Client: The target is human KIAA0992 protein: GSSGSSGFRPHFLQAPGDLTVQEGKLCRMDCKVSGLPTPDLSWQLDGKPVRPDSAHKMLVRENGVHSLIIEPVTSRDAGIYTCIATNRAGQNSFSLELVVAAKESGPSSG

The starting binder is a nanobody, numbered sequentially along its chain: QVQLVESGGGLVQAGDSLRLSCAASGRTSSIADLGWFRQAPGKERERVASIRSTDGITDYADSVKGRFTISRDNAKRTLYLQMNTLKPEDTAVYYCAALDEDYTLYWGQGTQVTVSS

The two are predicted to dock like this:
Amino acid sequence: GSSGSSGFRPHFLQAPGDLTVQEGKLCRMDCKVSGLPTPDLSWQLDGKPVRPDSAHKMLVRENGVHSLIIEPVTSRDAGIYTCIATNRAGQNSFSLELVVAAKESGPSSG
Amino acid sequence: QVQLVESGGGLVQAGDSLRLSCAASGRTSSIADLGWFRQAPGKERERVASIRSTDGITDYADSVKGRFTISRDNAKRTLYLQMNTLKPEDTAVYYCAALDEDYTLYWGQGTQVTVSS
């Protein structure tokens, strides 16, 4: 549809690629977005909204920088993440896959 | 820290073409989006066209699609608006605008376009 009368639709200036993180560790997804009015961002995992809680934190920082921080990562966190930026002039998104590697017992096998 | 200067406006007849220019100076490397806006007497300012700095993707208001073309010359740091098949309803002051990565919005002084029937 048509854009609003006085805006720039969102676009991602920086976006993370696919990630592999060990279970129990920290995962950080940083992006930078432009647009006017300042876009609102939301995050989805496999099409379902990511709910903020003690292990899933969404930070809004200066100059369009946004983060999703997951600590500790569990196997339930694996999948396709989509970040959707929206303002009245339009929307844009990116996606990435998070692979959660099993917790290793260390190099005792070598 | 970005300065924008428009030129190319004037009085033309319906059906004519005009090309507007916008010279950018200052710290232009941080610009994320460039665009043309217009404001007719008694109306709110509206977006006409925009172009993204990173990939050059363009966006147009429905009222100008197929008639207007936004483009840029990065070497000259100049934004253009080619306006073909002008109509009296295109009469407005046309403004160049730039949005930087820190969400600062810069405007030019505007250039008048008047289309007579």

What is the site like?

Consultant: It includes the target's loop residues Gly4 to Arg9, Gly35, Leu36, Thr38 and Asn63, and strand residues His11, Leu13 and Lys32 to Ser34. The starting binder has no reliable pose. All structures and binding effects here are computed estimates, untested by experiment.

Client: How do T54F in CDR2 and Y103K in CDR3 affect the bound state?

Consultant: They are predicted to destabilise it. One adds an aromatic ring and the other trades a ring for positive charge, but without a reliable pose I can blame neither.

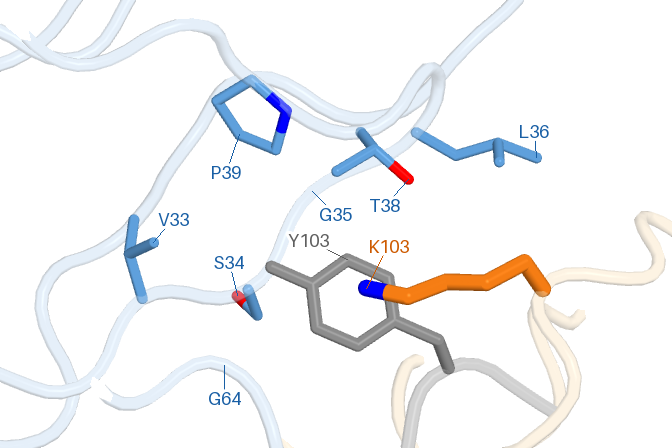
Y103K near the target's Ser34 and Thr38, with the old side chain gray, the new one orange and target residues blue. Here and below, any dashes link polar atoms that lie close in one sampled model; the text counts only contacts that most of the models share.

Client: Which way does affinity move with T54S and D102S, in the same loops?

Consultant: Downward, by prediction. Both side chains shrink and position 102 loses its charge. The pose stays uncertain, leaving the cause open.

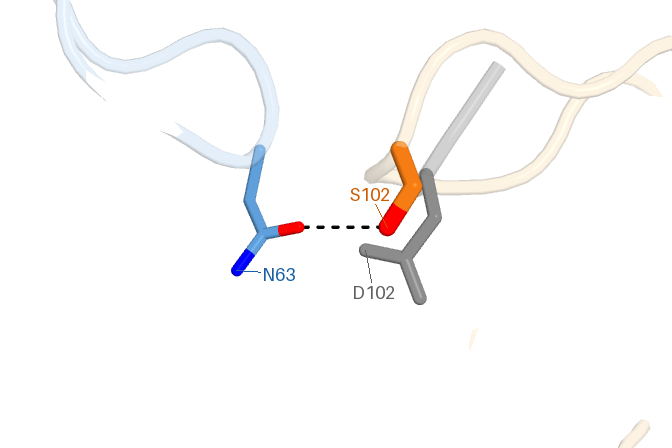
D102S beside the target's Asn63.

Client: Does the CDR1 mutant G35L gain or lose affinity?

Consultant: It is predicted to lose affinity. Leucine may crowd a spot where glycine needs little room, though no dependable contacts confirm that.

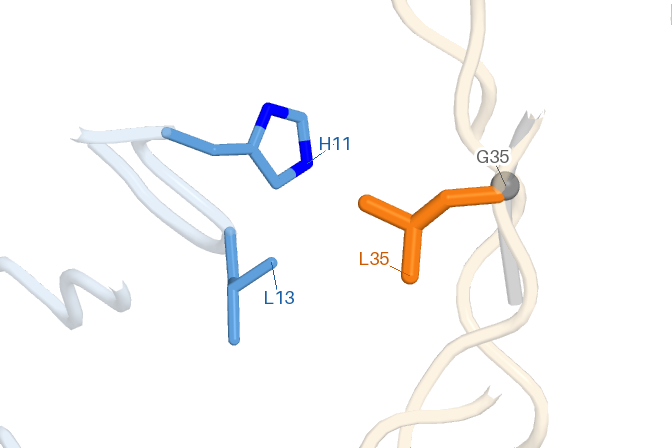
G35L near the target's His11 and Leu13, with the old binder laid onto the new pose.

Client: What would you anticipate from neighbouring L34V?

Consultant: Essentially no change in predicted binding. The side chain is shorter but still hydrophobic, and the pose remains unsettled. The baseline stands.

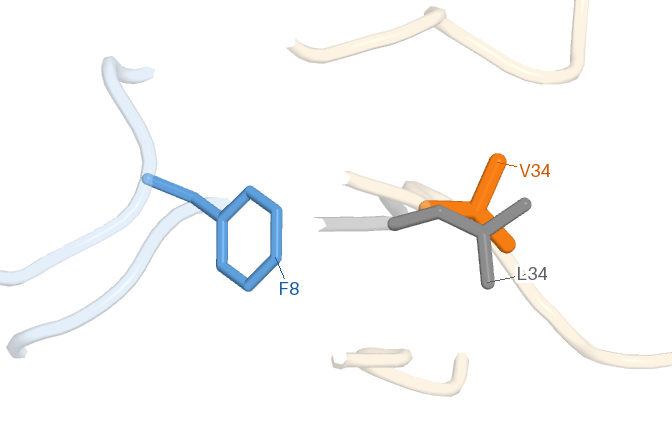
L34V with the target's Phe8.

Client: What does D102Q do to the bound state?

Consultant: It leaves it about the same in the model. Replacing the acid with a neutral amide yields no trustworthy pose, so we keep aspartate.

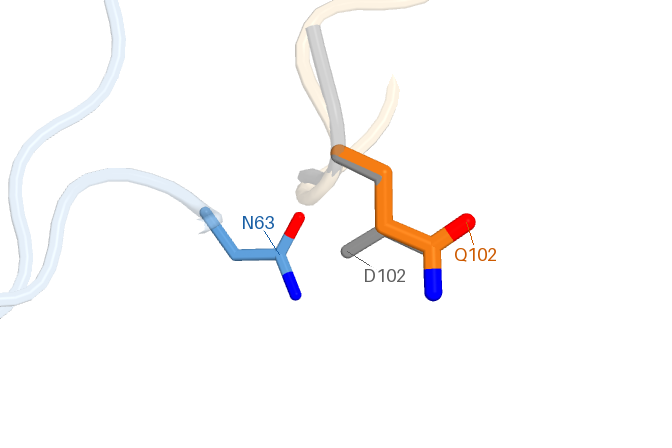
D102Q beside the target's Asn63.

Client: Where does affinity go with D102G and Y103V?

Consultant: Downward, as computed. CDR3 gives up a charge and a ring and probably becomes more flexible, but the placement is too uncertain to say what matters.

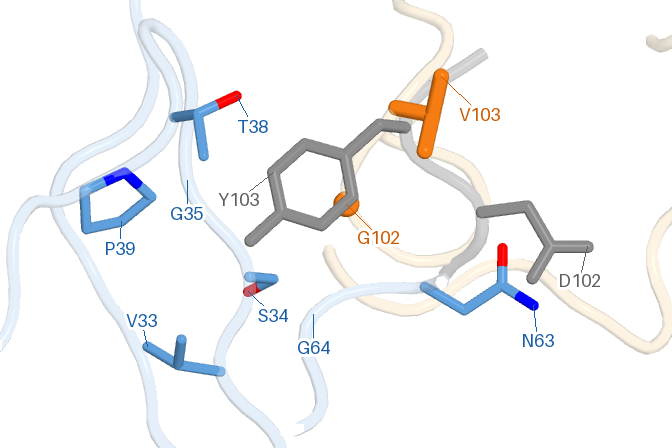
Y103V and D102G near the target's Ser34, Thr38 and Asn63.

Client: Does A32D in CDR1, with T54Q, gain or lose affinity?

Consultant: It loses predicted affinity. Both positions get larger, more polar side chains, with no reliable contacts to explain the result.

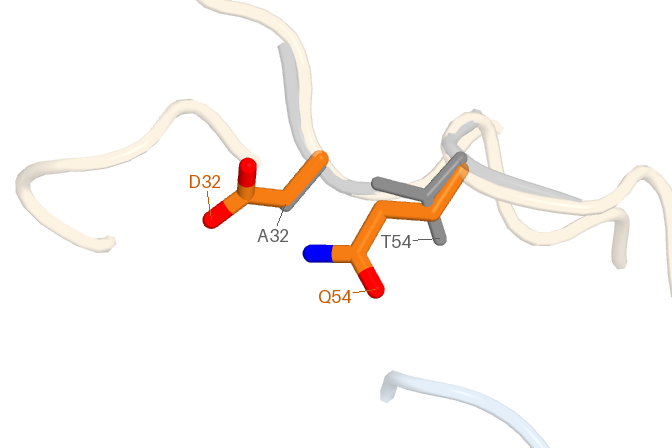
A32D and T54Q, with the old binder laid onto the new pose and no target residue close enough to draw.

Client: What do you expect from L99Y in CDR3?

Consultant: A decline in modelled binding. Tyrosine's rigid ring may fit less readily than leucine, but that is a guess without a settled pose.

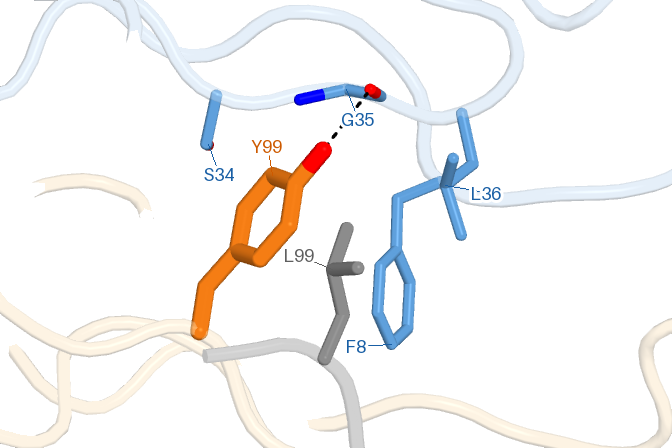
L99Y near the target's Phe8, Gly35 and Leu36.

Client: How does the bound state respond to L34R and T54A?

Consultant: It is predicted to be destabilised. Position 34 usually faces a nanobody's core, where arginine would be awkward. The pose is still uncertain, though, and alanine could contribute.

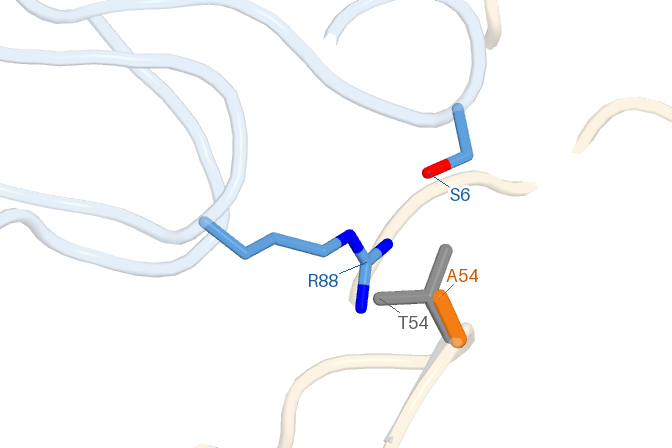
T54A near the target's Ser6 and Arg88, with the old binder laid onto the new pose.

Client: Which direction does L99T take affinity?

Consultant: Downward in the prediction, again without a dependable pose. Smaller threonine and larger tyrosine both trail leucine, suggesting that its shape or nonpolar character matters.

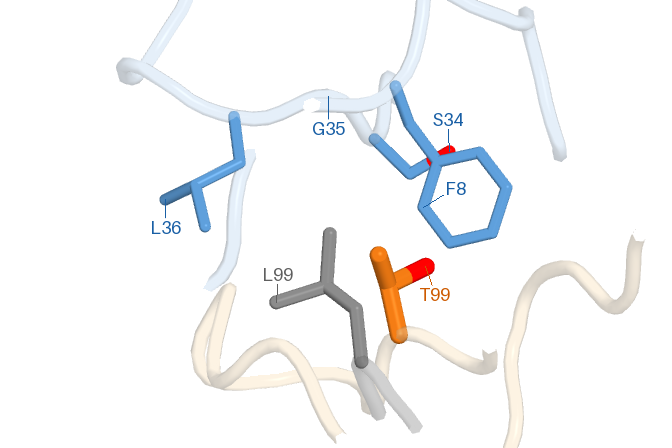
L99T near the target's Phe8, Gly35 and Leu36.

Client: Is affinity gained or lost with D59R in CDR2 and Y103D?

Consultant: Lost, according to the model. One reverses a charge and the other adds an acid. No clear pose emerges to separate their effects.

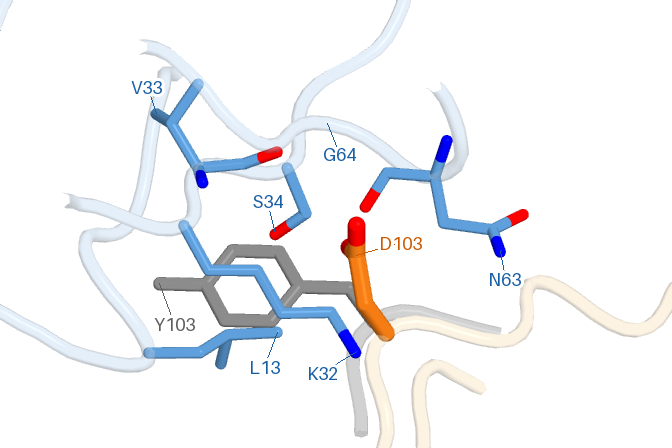
Y103D near the target's Lys32, Ser34 and Asn63, with the old binder laid onto the new pose.

Client: What would you anticipate from Y103Q?

Consultant: A large improvement in predicted binding, and this mutant becomes the baseline. Where the tyrosine version has no reliable pose, Gln103 rests against the target's Ser34 and hydrogen bonds to its Thr38. A slim, neutral amide that can donate and accept hydrogen bonds seems to suit this polar patch. Lysine, valine and aspartate each came with another mutation, so they are less clean comparisons.

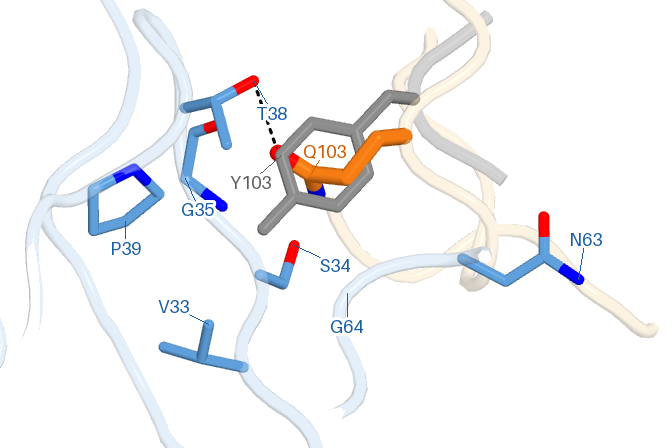
Y103Q among the target's Ser34, Gly35 and Thr38.

Client: How do R52K and D59N, both in CDR2, affect the bound state?

Consultant: They are predicted to destabilise it greatly, and the pose becomes unreliable. In the baseline, Arg52 lies against the target's His11, and Asp59 forms a salt bridge with the target's Arg9. Neutral asparagine cannot keep that charge pairing, a plausible cause, although lysine may also cost something.

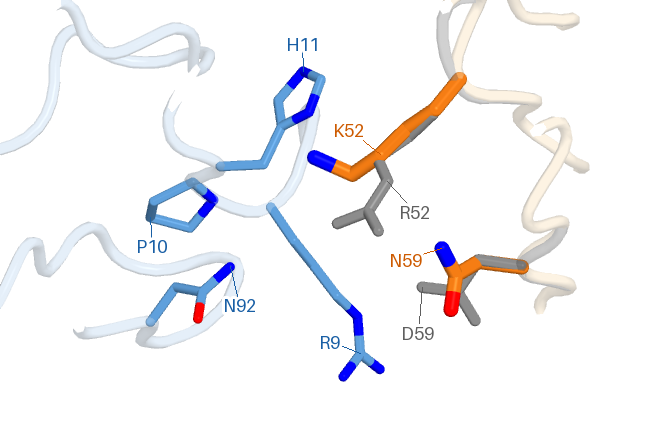
D59N and R52K near the target's Arg9 and His11, with the mutant laid onto the baseline's pose.

Client: Which way does affinity move with R52G and, in CDR3, E101R?

Consultant: Sharply downward, by prediction. Gly52 only grazes the target's His11, which arginine covered. Glu101 lay against the target's Leu13, whereas Arg101 contacts its Lys32 and makes a backbone hydrogen bond there. The binder's Gln103 also loses its bond to the target's Thr38. Lost packing and neighbouring positive charges could both contribute.

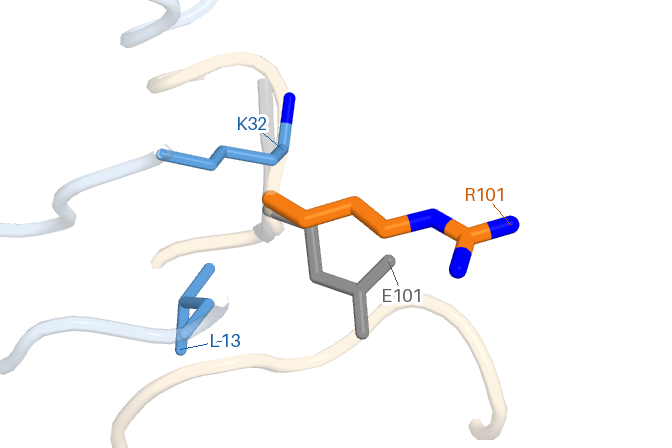
E101R with the target's Leu13 and Lys32.

Client: Does R52I, with L105P in CDR3, gain or lose affinity?

Consultant: It gains predicted affinity, and both mutations join the baseline. The partners are unchanged: Ile52 meets the target's His11, and Pro105 its Leu36. Isoleucine may cover the histidine ring without burying a charge, and proline may stiffen CDR3, but the contacts cannot apportion the credit.

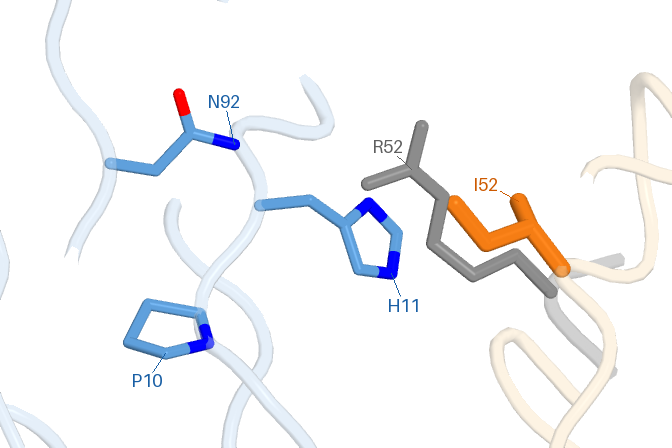
R52I near the target's Pro10, His11 and Asn92.

Client: What do you expect from D33F in CDR1 with L99V?

Consultant: A steep decline in modelled binding. The binder's Asp33 hydrogen bonds to the target's His11 and Ser34. Phe33 touches both but cannot make those side-chain bonds. Val99, like leucine, meets the target's Phe8, but contacts its Leu36 instead of its Gly35. The binder's Asp102 loses a salt bridge to the target's Lys32. Gln103 gains a bond to the target's Ser34, and the binder's Arg47 no longer sits close to the target's like-charged Arg9, but these evidently do not compensate. Either mutation could be responsible.

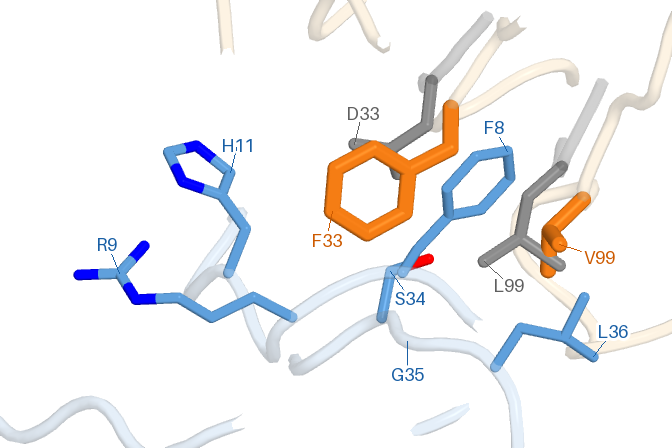
D33F and L99V near the target's Phe8, His11, Ser34 and Leu36.

Client: What do S50A and D55N in CDR2 do to the bound state?

Consultant: They are predicted to stabilise it, and both enter the baseline. Ala50 touches the target's Phe8 as serine did, and losing a hydroxyl may suit that nonpolar ring. Position 55 has no lasting target contact either way. The binder's framework Arg47 also gains a hydrogen bond to the backbone of the target's Gly7. Neither mutation is tested alone.

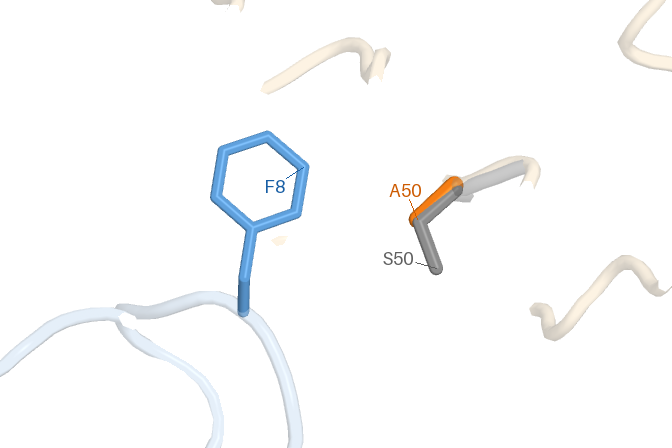
S50A beside the target's Phe8.

Client: Where does affinity go with G35D and D59G?

Consultant: Far downward in the prediction, with no reliable pose left. The binder's Gly35 only brushed the target's Phe8, so aspartate may force a charge into a tight, nonpolar space. Gly59 also removes the acid that paired with the target's Arg9.

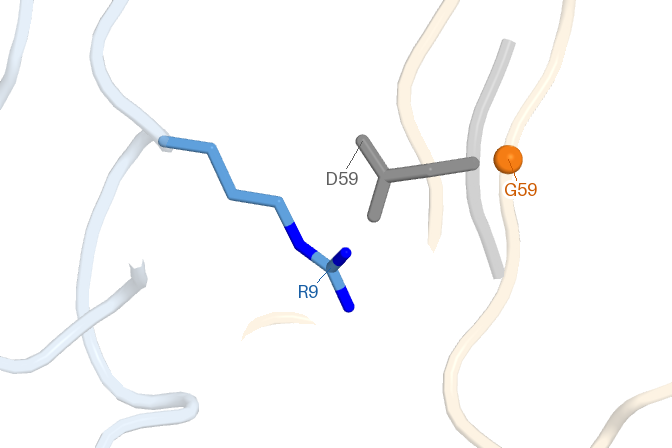
D59G beside the target's Arg9, with the mutant laid onto the baseline's pose.

Client: Which design is best overall?

Consultant: The one carrying S50A, R52I, D55N, Y103Q and L105P. It has a confident modelled interface and is predicted to bind far better than the start: QVQLVESGGGLVQAGDSLRLSCAASGRTSSIADLGWFRQAPGKERERVAAIISTNGITDYADSVKGRFTISRDNAKRTLYLQMNTLKPEDTAVYYCAALDEDQTPYWGQGTQVTVSS

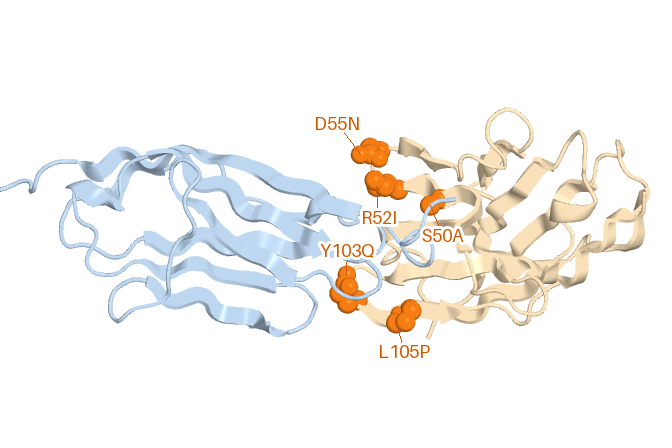
The final complex, with the target pale blue, the binder pale orange and side chains that differ from the start as orange spheres.

Client: So what does this target want from a binder?

Consultant: The predictions favor nonpolar surfaces around the target's Phe8, supplied by the binder's framework Phe37 and by Ala50, Ala97 and Leu99. Ile52 covers the target's His11, Pro105 meets its Leu36, and Ala32 and Glu101 rest on its Leu13.

Around that packing, they favor well-placed polar groups. The clearest is glutamine at 103, which in the final model bonds to the target's Thr38 and Gly35 backbone. The binder's Asp33 bonds to the target's His11 and Ser34, while Arg47 holds the backbone of the target's Ser5 and Gly7. Acids at 59 and 102 pair with the target's Arg9 and Lys32 respectively.

They disfavor enlarging the binder's Gly35, replacing Leu99, removing the acid at 33 or 59, stripping position 52 to glycine, and putting positive charge at 101. Most of those warnings come from paired mutations or uncertain poses, so they are less secure than the predicted preference for glutamine over tyrosine at 103.